# Antibody loop substitutions against a Lactococcus DUF4411 protein

The target, a DUF4411 family protein from Lactococcus (possibly one domain of it): MTKYLLDSNALIDAYDKLYPIGVFGSVWEWLITSKKFFITKQVYEELMAYDGDLKIWIQGHFEKNELIDEFIAVQEYALVADFLTSSGYWSEAGSGLWLNTSKTDPWLIAYGMHDSDCVIVTHENSSNPNPNSNSNSRKEPKIPFVASKNNVQVQHLWEVFSNENAVF

The starting antibody Fv, heavy and light variable domains: VH: QVQLVQSGAEVKKPGASVKVSCRASGYTFTDYLIHWVRQAPGQGLEWMGWSLPEHDITNYTQKFQGRVTLTTDTSINTAYMELSRLRPDDTAVYYCARTDVRSPFVSELDPWGQGTLVTVSS VL: QSVLTQPPSASGSPGQSVTISCTGTSNDPGLLPFVSWYQHHPGKAPKLMIYEVSKRASGVPDRFSGSKSGNTASLTVSGLQAEDEADYYCNSFPFFKKMVFGGGTKLTVL

Numbering runs sequentially along each chain, without an antibody numbering scheme. Antibody residues are marked heavy or light, and unmarked residues belong to the target. All structures and binding effects here are computed from models of the complex, not measured.

The site is largely helical. Heavy CDR-H2 meets the loop residue Asp69 and the nonpolar side chains of Phe71, Ile72 and Val74. Heavy CDR-H3 reaches Gln42, Phe71, Tyr77, Leu99 and Asn100. From CDR-L3, light Phe95 lies against Ala81, Thr85 and Leu99, light Phe96 rests on Val74, Tyr77 and Trp107, and light Lys97 forms a salt bridge with Asp82. Each mutant is made from and compared with the baseline, the best design so far.

## Around Asp69, Phe71 and Val74

Heavy Leu52→Ile is predicted to diminish binding sharply. The leucine sits against Phe71, whereas the mutant has no reliably modelled position on the target. Isoleucine is the same size but branches nearer the backbone, so the trouble may lie in side-chain shape or loop conformation.

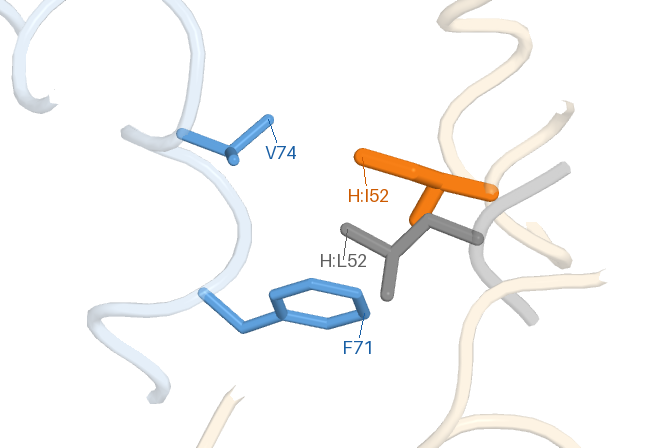
Heavy Leu52→Ile beside Phe71 and Val74, with the old side chain gray, the new one orange and target residues blue. In every panel, a dashed line is a polar contact in that particular model; a bond that most other predictions lack is treated as absent in the text.

A large drop in predicted binding follows heavy His55→Trp. The histidine hydrogen-bonds to Asp69 and nestles against both it and Ile72. With tryptophan, the model finds no convincing arrangement of the complex. The larger ring probably cannot offer the same hydrogen-bond geometry in the available space.

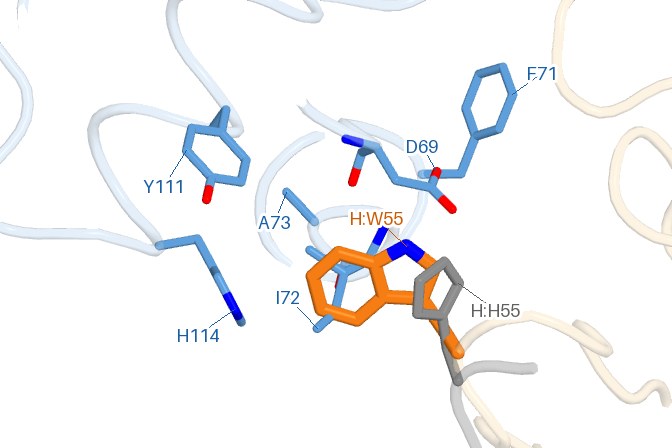
Heavy His55→Trp laid onto the earlier design's pose, near Asp69, Phe71 and Ile72.

Heavy Glu54→Asn leaves predicted binding essentially unchanged. The glutamate places a negative charge near Asp69, and the neutral asparagine only grazes that residue. Heavy Asp31 picks up Phe71, and heavy Pro104 picks up Leu99 and Asn100. The like-charge pairing apparently costs little, and the starting design remains the baseline.

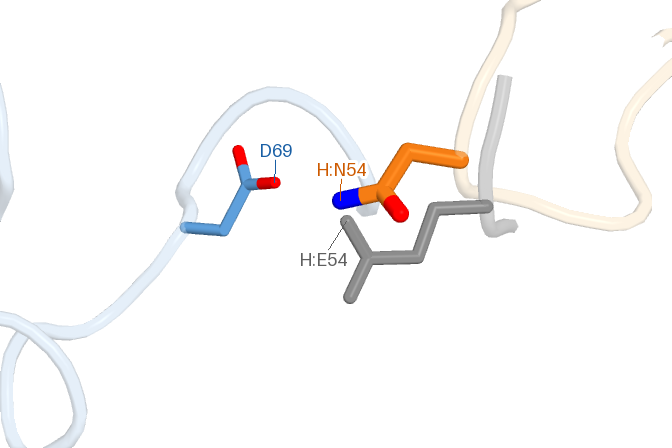
Heavy Glu54→Asn next to Asp69.

Together, heavy Ile57→Leu + light Phe96→Leu are predicted to diminish binding greatly. In the baseline, heavy Ile57 covers Ile72 and Val74, while light Phe96 covers Val74, Tyr77 and Trp107. The mutant cannot be placed with confidence. Both substitutions reshape the nonpolar surface facing Val74, and either could be responsible.

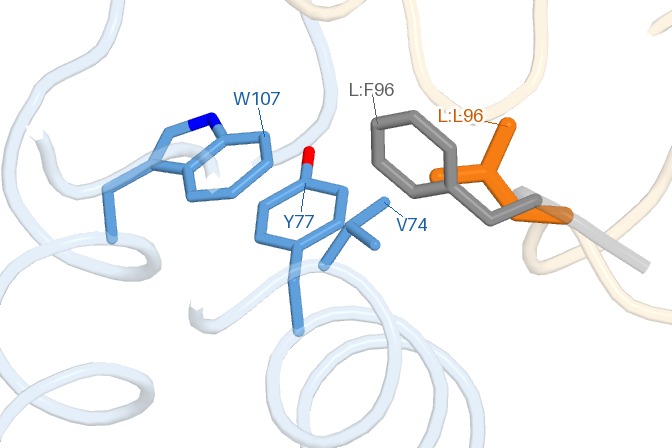
Light Phe96→Leu with Val74, Tyr77 and Trp107.

## Heavy CDR-H3 and its neighbours

Heavy Val106→Lys is predicted to boost binding. Where valine only brushes Thr101, lysine makes a hydrogen bond to it. A long, flexible side chain with a donor at its tip plausibly suits this polar target loop better than a short hydrocarbon. Heavy His55 also gains contact with Phe71, while light Phe95 leaves Leu99. This mutant becomes the baseline.

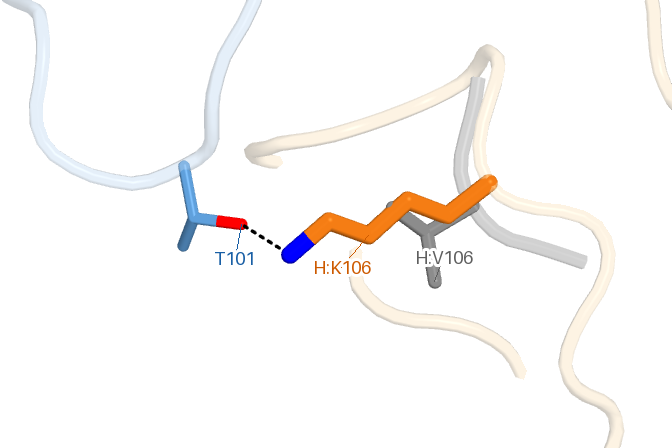
Heavy Val106→Lys beside Thr101.

Predicted binding falls steeply with heavy Leu52→Arg + heavy Ser103→Arg. In this baseline, heavy Leu52 lies against Phe71 and Val74, and heavy Ser103 makes only glancing contact with Thr101. No dependable binding geometry emerges for the mutant. A charge facing nonpolar residues and extra bulk in CDR-H3 are both plausible causes.

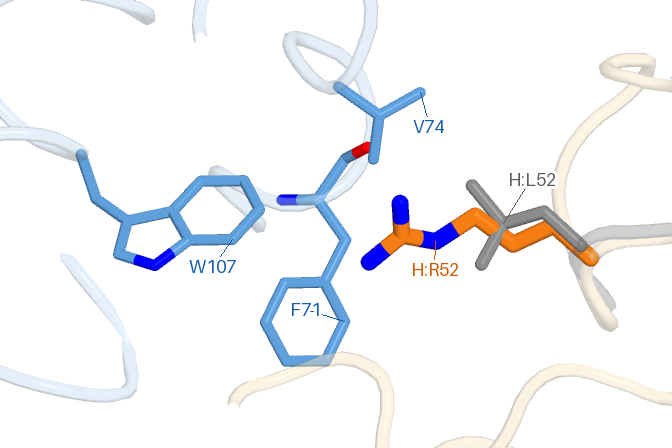
Heavy Leu52→Arg laid onto the earlier design's pose, with Phe71, Val74 and Trp107.

The pair heavy Lys106→Leu + light Phe95→Val is predicted to diminish binding. Leucine cannot make the hydrogen bond to Thr101 and keeps no consistent hold on the target. Light Val95 retains Ala78 and Asp82 but gives up the ring's contacts with Ala81 and Thr85. Other contacts are redistributed, including a new backbone hydrogen bond from heavy Arg102 to Tyr77. The result fits a useful role for heavy Lys106, though the lost ring may matter too.

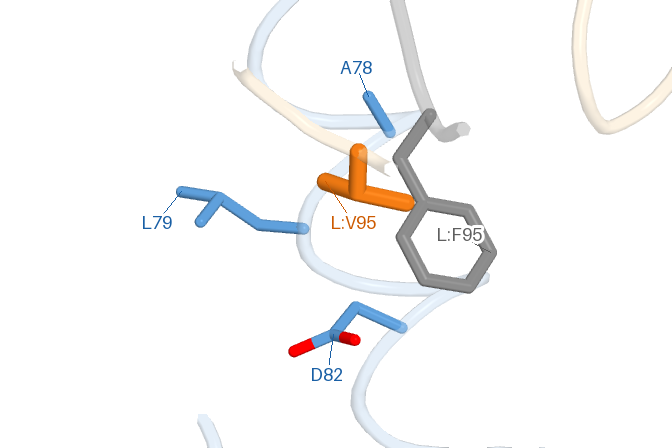
Light Phe95→Val near Ala78, Leu79 and Asp82, with the old binder laid onto the new pose.

With heavy His55→Asn + heavy Ser103→Gln, predicted binding is greatly diminished. The histidine bonds to Asp69 and touches Phe71 and Ile72, while the serine just reaches Thr101. The mutant's placement is uncertain. Asparagine can donate a hydrogen bond but lacks the ring, which fits the idea that heavy position 55 needs a particular shape. The longer heavy Gln103 could also be responsible.

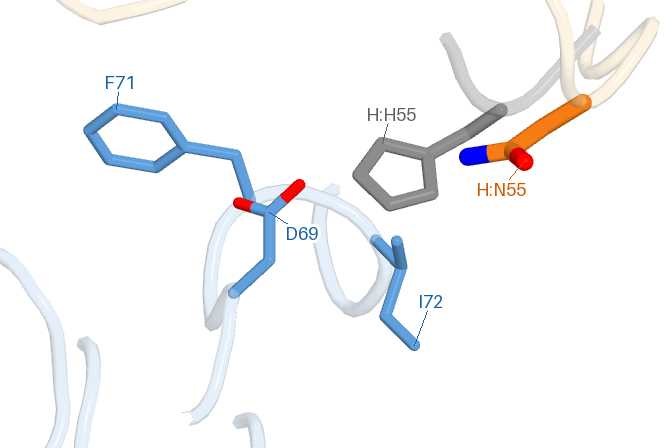
Heavy His55→Asn with Asp69, Phe71 and Ile72.

Heavy Arg102→Lys + heavy Phe105→Tyr diminishes binding in the prediction. The lysine keeps the arginine's charge and its contact with Phe71 but loses Gln42. The tyrosine rests on Leu99 as the phenylalanine does, and heavy His55 slips off Phe71. The loss of arginine's broad, flat guanidinium group may be the cost, although the added hydroxyl is not tested separately.

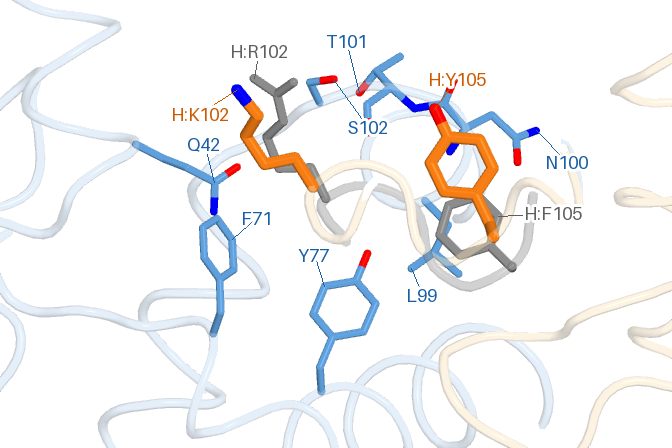
Heavy Arg102→Lys + heavy Phe105→Tyr among Gln42, Phe71, Tyr77 and Leu99.

On its own, heavy Arg102→Thr is predicted to diminish binding severely. Threonine still touches Phe71 and adds a backbone hydrogen bond with the target's Ser102, but it too misses Gln42. Heavy Leu52 and heavy His55 come away from Phe71, and heavy Pro104 trades Tyr77 for Thr101. Light Phe95 regains Leu99. Taken with the lysine mutant, this suggests that arginine's reach and shape help seat the surrounding loops.

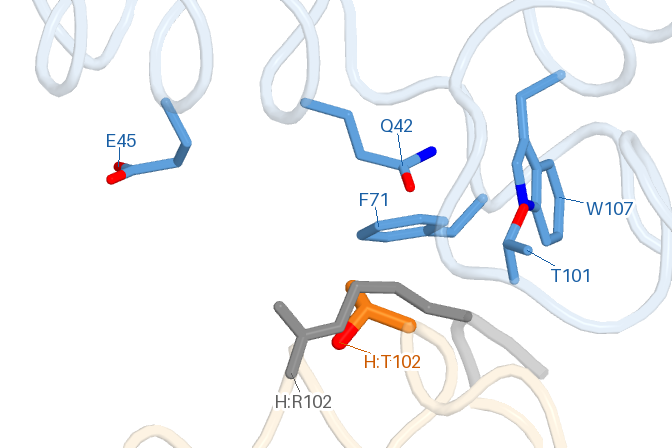
Heavy Arg102→Thr with Gln42, Glu45, Phe71, Thr101 and Trp107.

Combining heavy Phe105→Pro + light Phe96→Gly brings a large predicted loss of binding. One ring is removed from Leu99 and the other from Val74, Tyr77 and Trp107, and the model no longer settles on a credible complex. Proline restricts the backbone and glycine loosens it, so loop shape may suffer as well as packing. The two effects cannot be separated here.

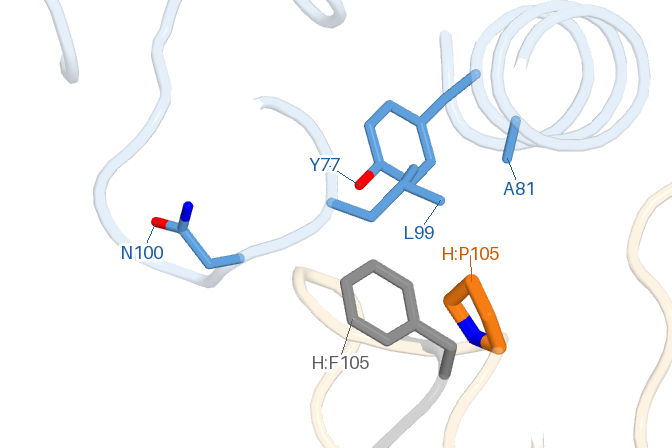
Heavy Phe105→Pro near Tyr77, Ala81, Leu99 and Asn100.

## The light-chain loops and nearby heavy positions

Light Phe34→Leu, in CDR-L1, is predicted to diminish binding. The phenylalanine only skims Leu99, while the leucine sits against Asn100, so the contacts do not explain the decline. The ring may help support the antibody's own loops.

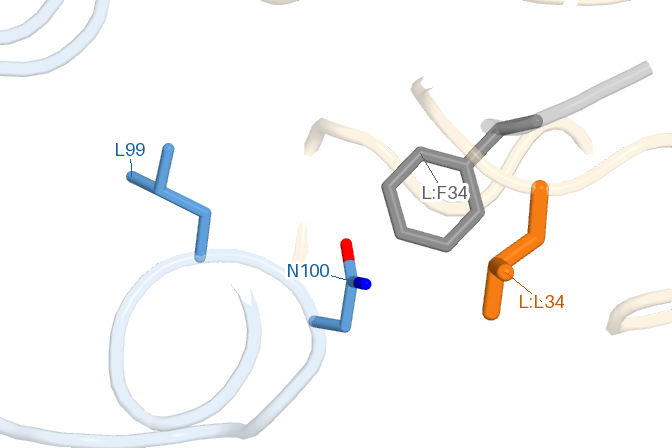
Light Phe34→Leu beside Leu99 and Asn100.

For heavy Phe105→Ala + light Phe96→Ile, the prediction is much weaker binding. The alanine still touches Leu99, but the isoleucine leaves Val74, Tyr77 and Trp107 and only grazes Ala78. The antibody shifts, bringing heavy Trp50 onto Val74 and heavy Pro104 onto Trp107, which also hydrogen-bonds with the heavy Arg102 backbone. Heavy His55 loses its packing against Asp69 and Phe71, and light Phe95 leaves Ala81. The new contacts apparently do not make up for these losses and the removal of both rings.

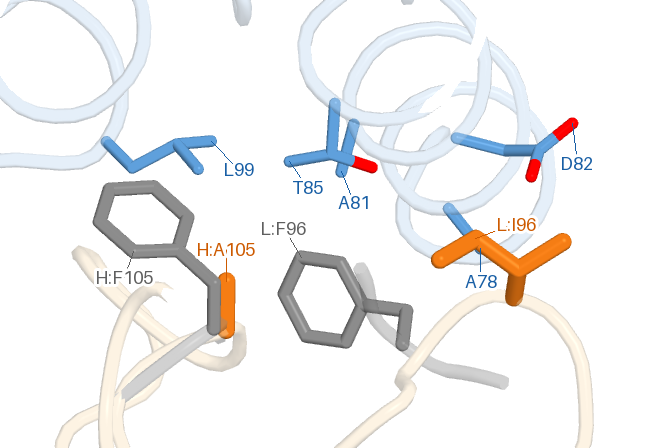
Light Phe96→Ile + heavy Phe105→Ala near Ala78, Asp82 and Leu99, with the old binder laid onto the new pose.

Heavy Thr30→Phe + heavy Val101→Ala is predicted to diminish binding by a wide margin. The threonine, in CDR-H1, is at the fringe of Phe71, while the valine fits against Phe71 and Trp107. The mutant yields no trustworthy placement. Alanine may leave a gap beside these aromatic residues, or the added ring may crowd Phe71.

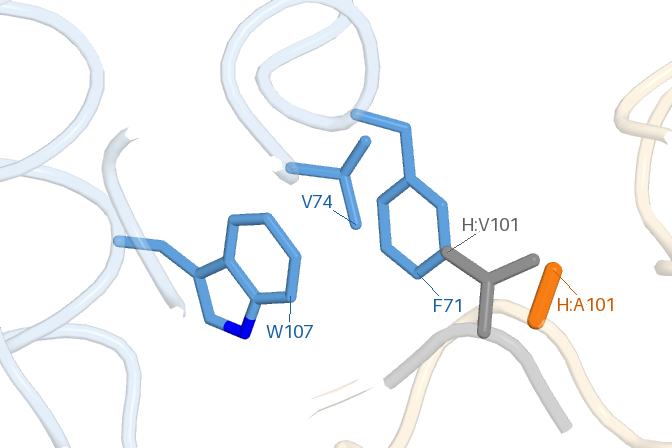
Heavy Val101→Ala with Phe71, Val74 and Trp107.

Heavy Glu54→Asn + light Phe96→Gly is predicted to boost binding. Heavy position 54 goes from a faint contact with Asp69 to no lasting contact. Light Gly96 gives up Val74, Tyr77 and Trp107 and just brushes Ala78. Heavy Trp50 and heavy Pro104 move onto Val74, and the heavy Arg102 backbone bonds with Trp107. Heavy Leu52 leaves Phe71 and Val74, and heavy His55 leaves Phe71.

Removing the light-chain ring may let the heavy loops settle into its space. Similar contacts appear in the mutant carrying heavy Ala105, however, so they are not sufficient alone. Every earlier change at light position 96 comes with a change to heavy Ile57 or heavy Phe105, both intact here. Heavy Asn54 is neutral on the starting design, which points toward the glycine without isolating it. Both substitutions enter the baseline.

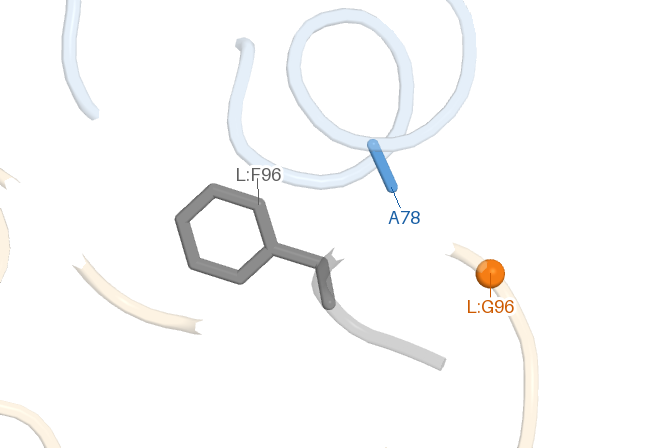
Light Phe96→Gly beside Ala78, with the old binder laid onto the new pose.

Light Pro33→Met + light Lys97→Gly gives a predicted boost in binding. Neither original residue holds a steady contact in this baseline, where the starting salt bridge to Asp82 is already absent. The methionine reaches Thr85, Glu92 and Ser95, while the glycine only skims Ala78. Methionine's flexible chain plausibly extends the interface across this helical surface, though a freer CDR-L3 backbone could also contribute. Both substitutions are kept.

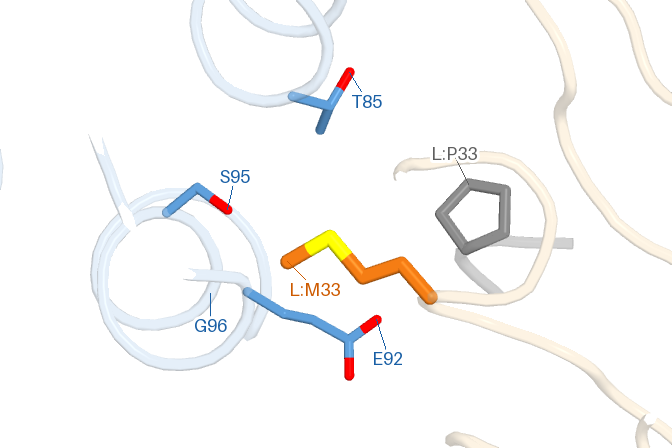
Light Pro33→Met with Thr85, Glu92, Ser95 and Gly96.

## The whole interface

The best design carries heavy Glu54→Asn + heavy Val106→Lys + light Pro33→Met + light Phe96→Gly + light Lys97→Gly. It is predicted to bind far better than the starting antibody, and its interface is modelled with confidence.

Its sequence: VH: QVQLVQSGAEVKKPGASVKVSCRASGYTFTDYLIHWVRQAPGQGLEWMGWSLPNHDITNYTQKFQGRVTLTTDTSINTAYMELSRLRPDDTAVYYCARTDVRSPFKSELDPWGQGTLVTVSS VL: QSVLTQPPSASGSPGQSVTISCTGTSNDPGLLMFVSWYQHHPGKAPKLMIYEVSKRASGVPDRFSGSKSGNTASLTVSGLQAEDEADYYCNSFPFGGKMVFGGGTKLTVL

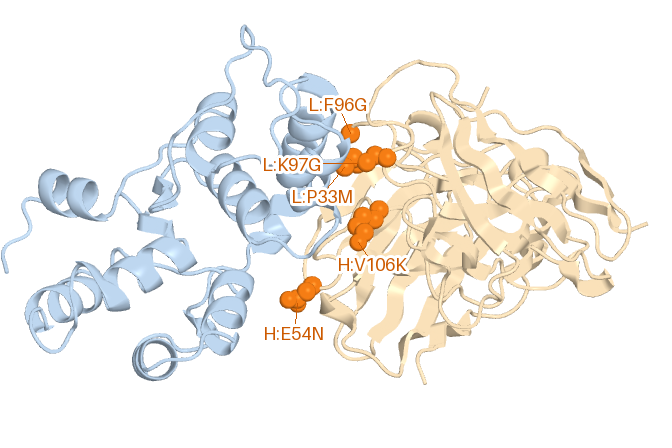
The final complex, with the target pale blue, the antibody pale orange and side chains that differ from the start shown as orange spheres.

## What the target wants

Along Asp69 to Gln75, the predictions favor a compact hydrogen-bonding ring beside nonpolar side chains. In the final model, heavy His55 bonds to Asp69, heavy Ile57 covers Ile72 and Gln75, and heavy Trp50 covers Val74. Leucine is favored over isoleucine at heavy position 52, even though it ends up without a steady contact.

Heavy CDR-H3 carries the centre. Heavy Val101 and heavy Arg102 meet Phe71, heavy Pro104 meets Tyr77 and Trp107, and the ring of heavy Phe105 lies on Tyr77 and Ala78. Near Asn100 and Thr101, the predictions favor hydrogen-bonding side chains: the small heavy Ser103 and the long heavy Lys106, both of which now bond to the target's backbone.

On the light chain, they favor a flexible nonpolar side chain at position 33 and an aromatic ring at position 34, against Leu99 and Asn100. Light Phe95 rests on Asp82, and the framework residue light Lys68 forms a salt bridge with Glu92. Glycines are accommodated at light positions 96 and 97, with the backbone of light Gly96 bonding to Asp82, although each is tested only in combination.

The predictions argue against enlarging heavy His55, shortening heavy Arg102 or replacing light Phe34 with leucine. Mutants that enlarge heavy Ser103, shrink heavy Val101 or remove the heavy Phe105 ring also fare poorly, but always alongside another substitution, so those cautions are less certain.